A nanobody against a Mycobacteroides NlpC/P60 domain

The starting design was a nanobody that sat against a largely loop-built surface of an NlpC/P60 domain-containing protein from Mycobacteroides, using all three CDRs and some framework. The structures and effects described here came from a structural model and, however plausible, remain unverified predictions.

Target: MAAVGSVGGGGGGGGPLSGDLQSRLDQFVSQTAGKVEYAWGGGHDPNRPGMSQGVHDYGVADSFGDYKKQGVDCSGFTRWAYSAVTGNDVLGASTSQSQYSSGSSVSAPRSMDLAFPPSAFSGNGGPHHVQLYVGNGMIAEAPESGQTVRVRPVTPGTVFRRFLSEAA

Starting nanobody: EVQLVESGGGVVQPGGSLRLSCVASRIDLSEFTMAWYRQTPGNQRDWLATIRTSGSTRYADSVKGRFTVSRDNAKNTVYLQMNSLRPEDTALYYCRDYRGYYWGQGTLVTVSS

Here is the predicted structure of the unmutated complex.
Amino acid sequence: MAAVGSVGGGGGGGGPLSGDLQSRLDQFVSQTAGKVEYAWGGGHDPNRPGMSQGVHDYGVADSFGDYKKQGVDCSGFTRWAYSAVTGNDVLGASTSQSQYSSGSSVSAPRSMDLAFPPSAFSGNGGPHHVQLYVGNGMIAEAPESGQTVRVRPVTPGTVFRRFLSEAA
Amino acid sequence: EVQLVESGGGVVQPGGSLRLSCVASRIDLSEFTMAWYRQTPGNQRDWLATIRTSGSTRYADSVKGRFTVSRDNAKNTVYLQMNSLRPEDTALYYCRDYRGYYWGQGTLVTVSS
Repeated sequence: MAAVGSVGGGGGGGGPLSGDLQSRLDQFVSQTAGKVEYAWGGGHDPNRPGMSQGVHDYGVADSFGDYKKQGVDCSGFTRWAYSAVTGNDVLGASTSQSQYSSGSSVSAPRSMDLAFPPSAFSGNGGPHHVQLYVGNGMIAEAPESGQTVRVRPVTPGTVFRRFLSEAA
Repeated sequence: EVQLVESGGGVVQPGGSLRLSCVASRIDLSEFTMAWYRQTPGNQRDWLATIRTSGSTRYADSVKGRFTVSRDNAKNTVYLQMNSLRPEDTALYYCRDYRGYYWGQGTLVTVSS
């Protein structure tokens, strides 16, 4: 995935998110929270962001019927948000690990930053979960099988990655 | 780093029982959907049981009615109670957050015929 420093092509730092982009983000969250299901493997169509049919995991996700659903997993949701808010498929069909490695580290979050809570790093690897910072200390996420997109407070110890400058 | 440790395996006769434990450092296990898996040599790992943050549980058909997953928040521990054990339950047993991709060392259960 592209680790570029500007809006429309990848990561980068800068000042606050524009009011117009914030309004689009608020609308996207309103349209998805409580309405869009988590689906294992959903949101990774190579050609378009957004909901797609889930895939088999032959375990937990199958027991929730994810392979029968239209939905998004954690990184499919963040990809979809970027496409819906900016008009560009900035993140592409990428994993939470790729999203973590590609963005610019920031110490203070801003809307649209990707958020990686400490729990996403359970085990010996990179993050297996990603959230979207939406302002006011809150994240939006596709959390897990059997749930819908939801909004929650940022967990202490969360790290952030930035893909947009305010030039957008 | 977060570390998951499985324990409680051992040798048991058919029809016997064992309770496996899964303990984590640095995270509160009650905040995650945790799952148990098992693996025999040369085969991929099979999902057995899930416990969600709500406490709700799900089981693979091969173990339903014999195995019970549970949680003790005070000990930061997830358990797998295994009853009516059979020789085909002999395997290395693992736990983790089902969304992760790293496995611990597991705990060996041997059901001797």

Residues are numbered sequentially along each chain, not by an antibody scheme. The nanobody's CDR3 lay against the target's W40 and H128, while its CDR2 and framework W47 covered a short helix bearing the target's V60, S63 and F64. Both loops reached the target's P143 to S145 stretch. Each step altered the template, the best design up to that point.

The first step was F32I, in CDR1, where the phenylalanine rested on the target's S119. It scored above the start and became the template. Isoleucine kept that contact, while the binder's I27 gained the target's S119 and its D97 gained the target's H128. The smaller side chain may have let neighbouring residues settle closer.

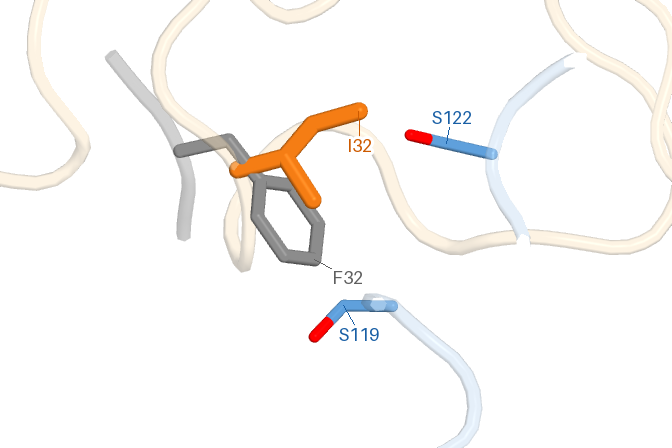
F32I beside target S119 and S122, with the old side chain gray, the new one orange and target residues blue. The close-ups each come from a single predicted structure, whose polar contacts are dashed; the text goes by what most predictions agree on, which may be fewer bonds.

S54Y changed a CDR2 serine that had no stable contact with the target. Predicted binding was essentially unchanged, and the template stayed. The tyrosine found no lasting partner either.

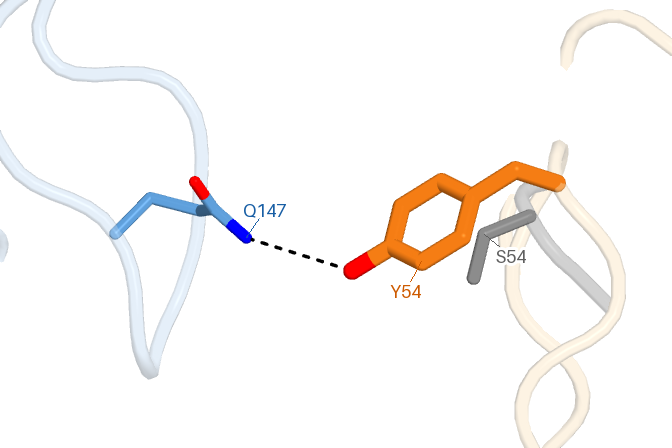
S54Y near target Q147.

R52W/Y98F/R99L replaced three well-connected residues. In CDR2, R52 lay on the target's F64, formed a salt bridge with E144 and hydrogen-bonded to the S145 backbone. In CDR3, Y98 touched the target's W40, V60 and E144 and bonded to S145, while R99 lay against W40 and H128 and bonded to H129 and the P143 backbone. The variant scored far below the template and could not be placed reliably. Losing so many polar anchors was a likely cause, though no single change could be blamed.

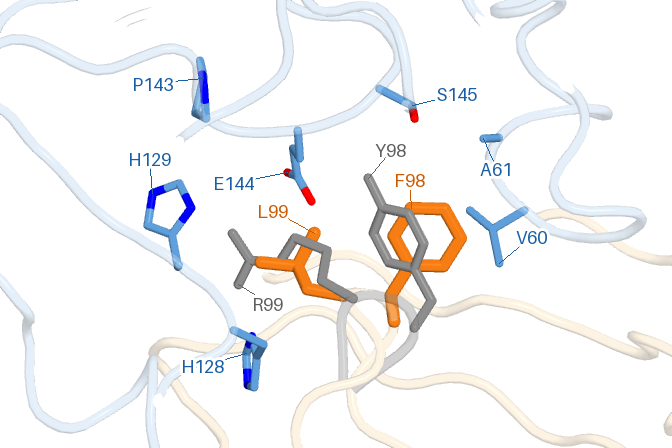
Y98F and R99L laid onto the earlier pose, among target V60, H128, H129 and P143 to S145.

Next came R58K in CDR2, where arginine touched the target's F64 and hydrogen-bonded to the S63 backbone. Predicted binding was stronger, and the change was kept. Lysine lost the hydrogen bond but stayed on F64, so that bond appeared dispensable; the contacts did not explain the gain.

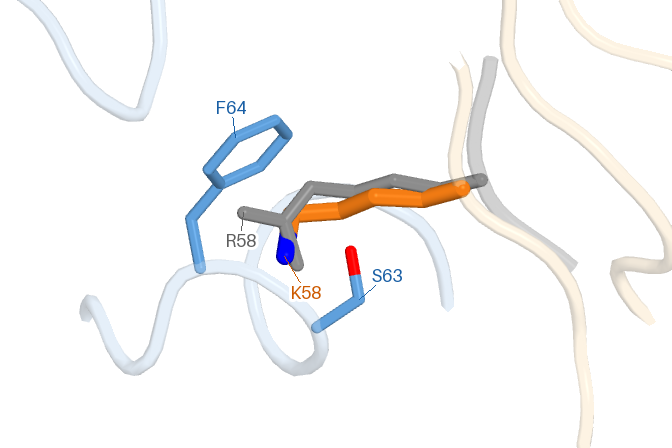
R58K beside target S63 and F64.

R52N/D97S/Y101E altered the arginine paired with the target's E144, along with two CDR3 residues: D97 touched the target's H128, and Y101 lay on Q97 and H128 and bonded to the G126 backbone. This scored far lower, and the model settled on no dependable pose. Shorter polar side chains may have left too much surface uncovered.

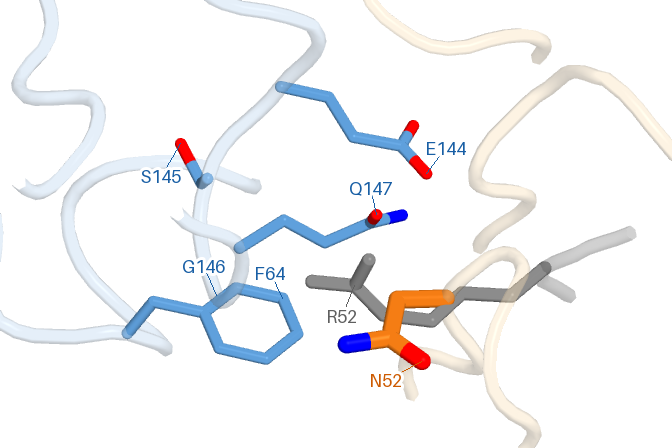
R52N near target F64 and E144 to Q147.

T33P/K58M/Y102H touched every CDR. The binder's T33 hydrogen-bonded to the target's E144, K58 rested on F64, and Y102 lay along G123 to G125. Predicted binding was much weaker, with the placement uncertain. Proline lacks threonine's hydroxyl and constrains the backbone, making it a suspect, but its effect was not isolated.

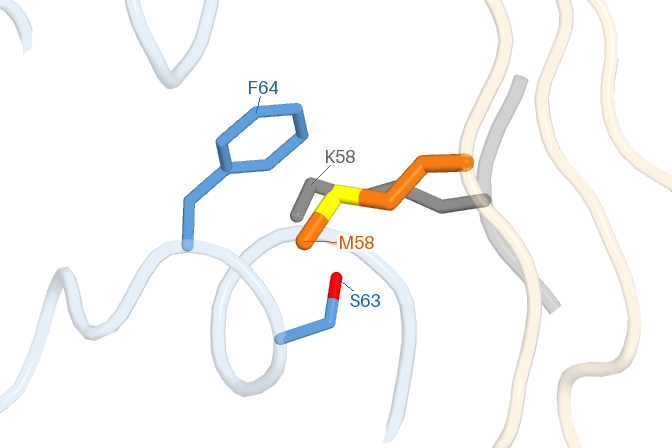
K58M beside target S63 and F64.

T50V changed a CDR2 threonine lying against the target's V60. It scored above the template and replaced it. Valine made the same contact with nearly the same shape, and a methyl in place of the hydroxyl probably suited this nonpolar partner better.

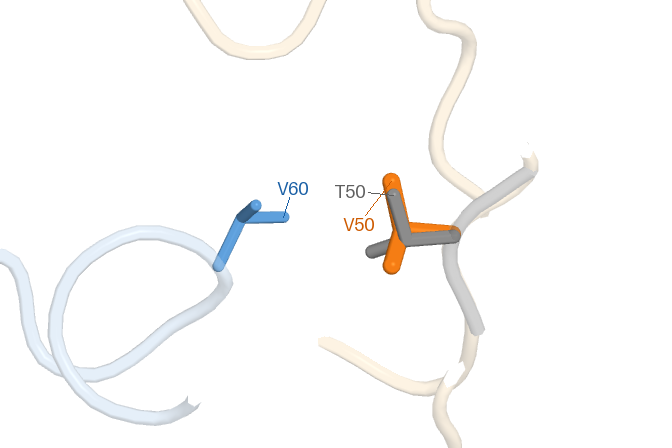
T50V against target V60.

R52S/R99D/Y102H removed the arginines bonded to the target's E144 and to its H129 and P143, plus a tyrosine that by now only grazed the target's G123 and N124. The combination fell far below the template and gave no trustworthy pose. Two positive charges had gone and a negative one had arrived near the target's E144, which was plausibly unfavourable.

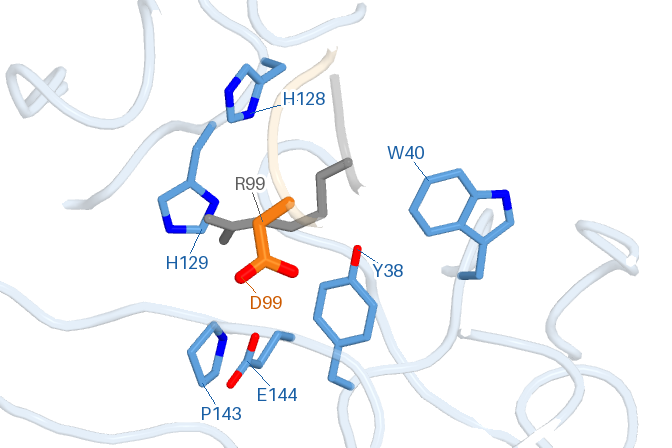
R99D laid onto the earlier pose, among target W40, H128, H129, P143 and E144.

Y98H changed only the CDR3 tyrosine that touched the target's W40, V60 and E144 and bonded to both the backbone and side chain of S145. Predicted binding was far weaker. Histidine kept just V60, and small gains elsewhere did not compensate. The shorter ring apparently could not span the site as tyrosine and its hydroxyl had.

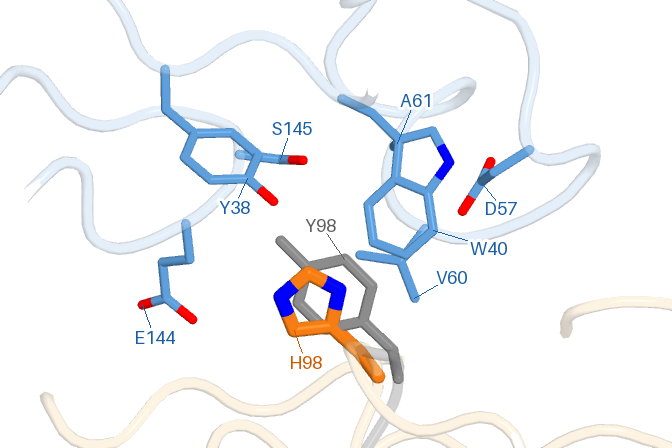
Y98H among target W40, V60, E144 and S145.

Y101F took the hydroxyl off a CDR3 ring then resting on the target's H128. It scored level with the template, which was retained. Phenylalanine touched the target's Q97 and H128, suggesting that the ring was sufficient here.

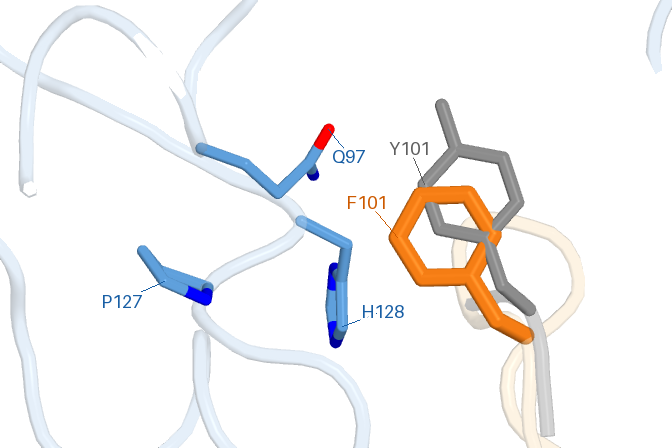
Y101F beside target Q97, P127 and H128.

K58V replaced the CDR2 lysine lying across the target's S63 and F64. The variant scored far below the template. Valine reached F64 alone. Since arginine and lysine both served here, length, positive charge or both probably mattered.

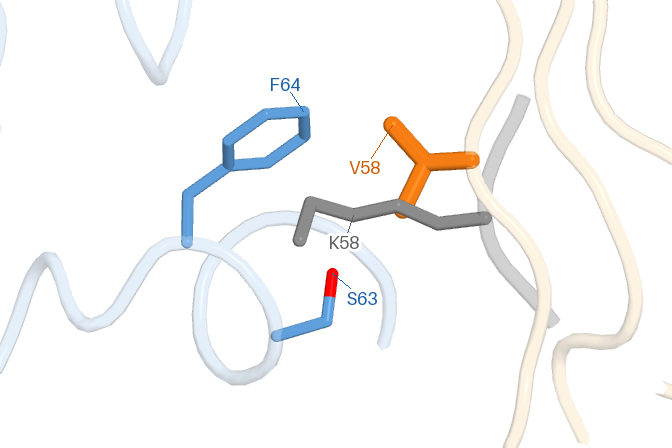
K58V beside target S63 and F64.

R52M/S54Y/Y101F combined changes to the arginine bonded to the target's E144 and S145, the unengaged CDR2 serine, and the tyrosine on the target's H128. Predicted binding was stronger, and all three were carried forward. M52 gave up the salt bridge but fitted against the target's V60, F64, E144 and S145. Y54 now lay on the target's E144, G146 and Q147 and took over the bond to the S145 backbone, while F101 touched Q97 and H128.

Elsewhere, the binder's E31 formed a salt bridge with the target's R152, and its V2 moved from the target's S122 to S119 and a backbone bond with F121. Because S54Y and Y101F had each been neutral alone, methionine may have made room for the tyrosine to engage, but R52M was never tested by itself.

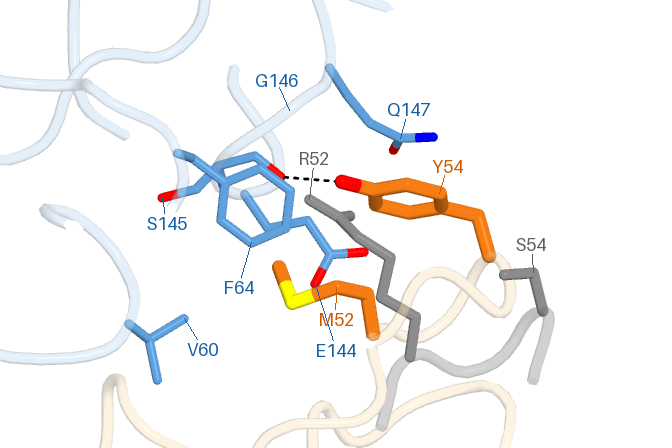
R52M and S54Y among target V60, F64 and E144 to Q147.

A35L enlarged a CDR1 alanine that just brushed the target's V60. This scored far below the template. Leucine did press on V60, but the binder's W47 lost that contact and its V2 lost the target's S119 and F121. Despite new hydrogen bonds elsewhere, the extra bulk seemed to have pushed the nanobody out of its seat.

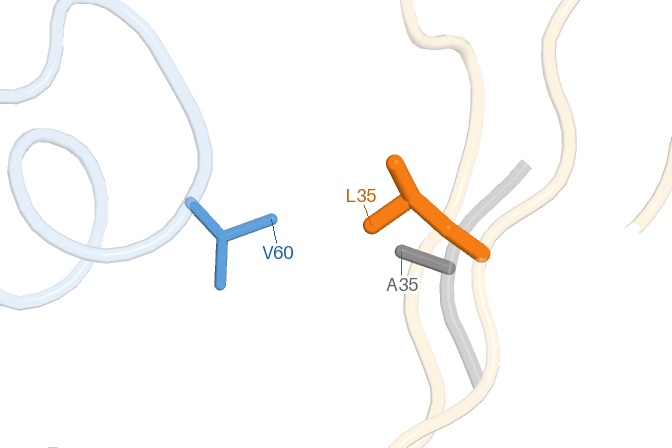
A35L against target V60.

R99S shortened the CDR3 arginine that lay against the target's W40 and H128 and bonded to the P143 backbone. Predicted binding became much weaker. Serine kept only H128, and the binder's Y98 and V2 lost their bonds to the target's backbone. Arginine's reach probably helped hold the surrounding interface in register.

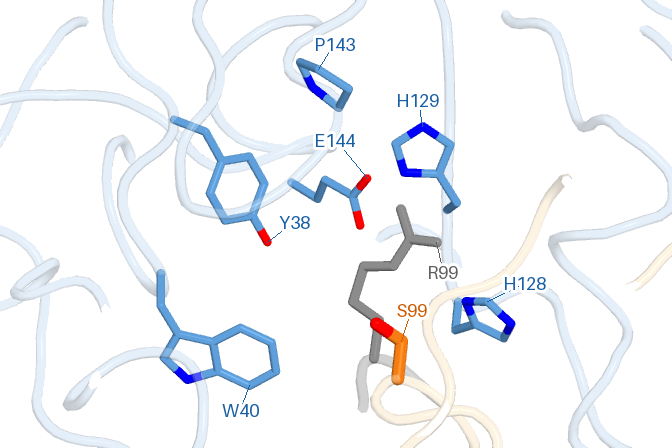
R99S among target W40, H128, H129, P143 and E144.

A35L/V50D/S56I changed the alanine and valine next to the target's V60, and a CDR2 serine that skimmed its F64. The result scored far lower, with no convincing pose. A35L had already been costly alone, and a carboxylate against V60 likely added to the trouble; the effect of S56I could not be separated.

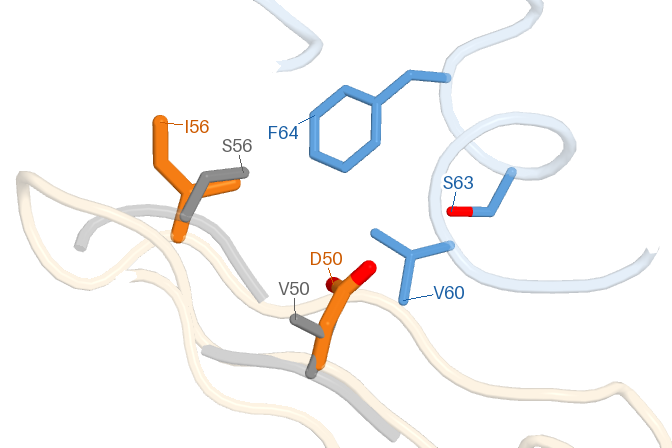
V50D and S56I laid onto the earlier pose, beside target V60, S63 and F64.

The best design carried F32I/T50V/R52M/S54Y/R58K/Y101F. It scored far above the start, and its interface was predicted with confidence.

Final nanobody: EVQLVESGGGVVQPGGSLRLSCVASRIDLSEITMAWYRQTPGNQRDWLAVIMTYGSTKYADSVKGRFTVSRDNAKNTVYLQMNSLRPEDTALYYCRDYRGFYWGQGTLVTVSS

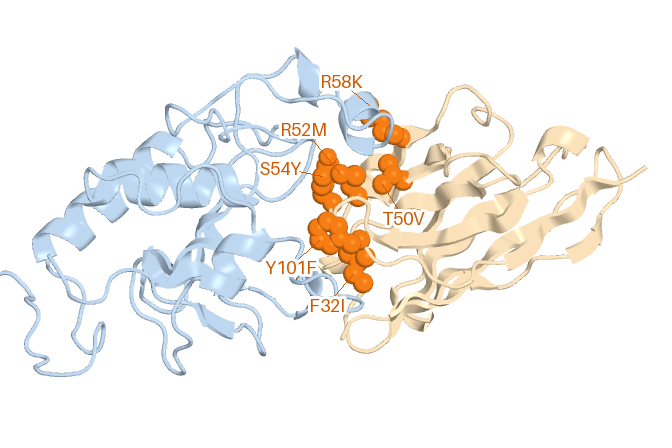
The whole final complex, with the target pale blue, the binder pale orange and side chains that differ from the start as orange spheres.

The predictions favoured a binder anchored by tyrosine at 98 and arginine at 99, which together covered the target's W40 and bonded to its P143 to S145 stretch. Around the target's V60 they favoured a snug nonpolar fit from the binder's W47 and V50, with 35 kept small. Methionine at 52 with tyrosine at 54 suited the target's F64 and E144 to Q147, with the binder's T33 and T53 bonding to E144. Position 58 preferred a long basic side chain, lysine most of all; 32 preferred isoleucine to phenylalanine; and 101 accepted either phenylalanine or tyrosine against the target's H128. The changes to avoid were shortening 58, 98 or 99, adding bulk at 35 and, less certainly, putting a charge against the target's V60 or replacing several polar anchors at once.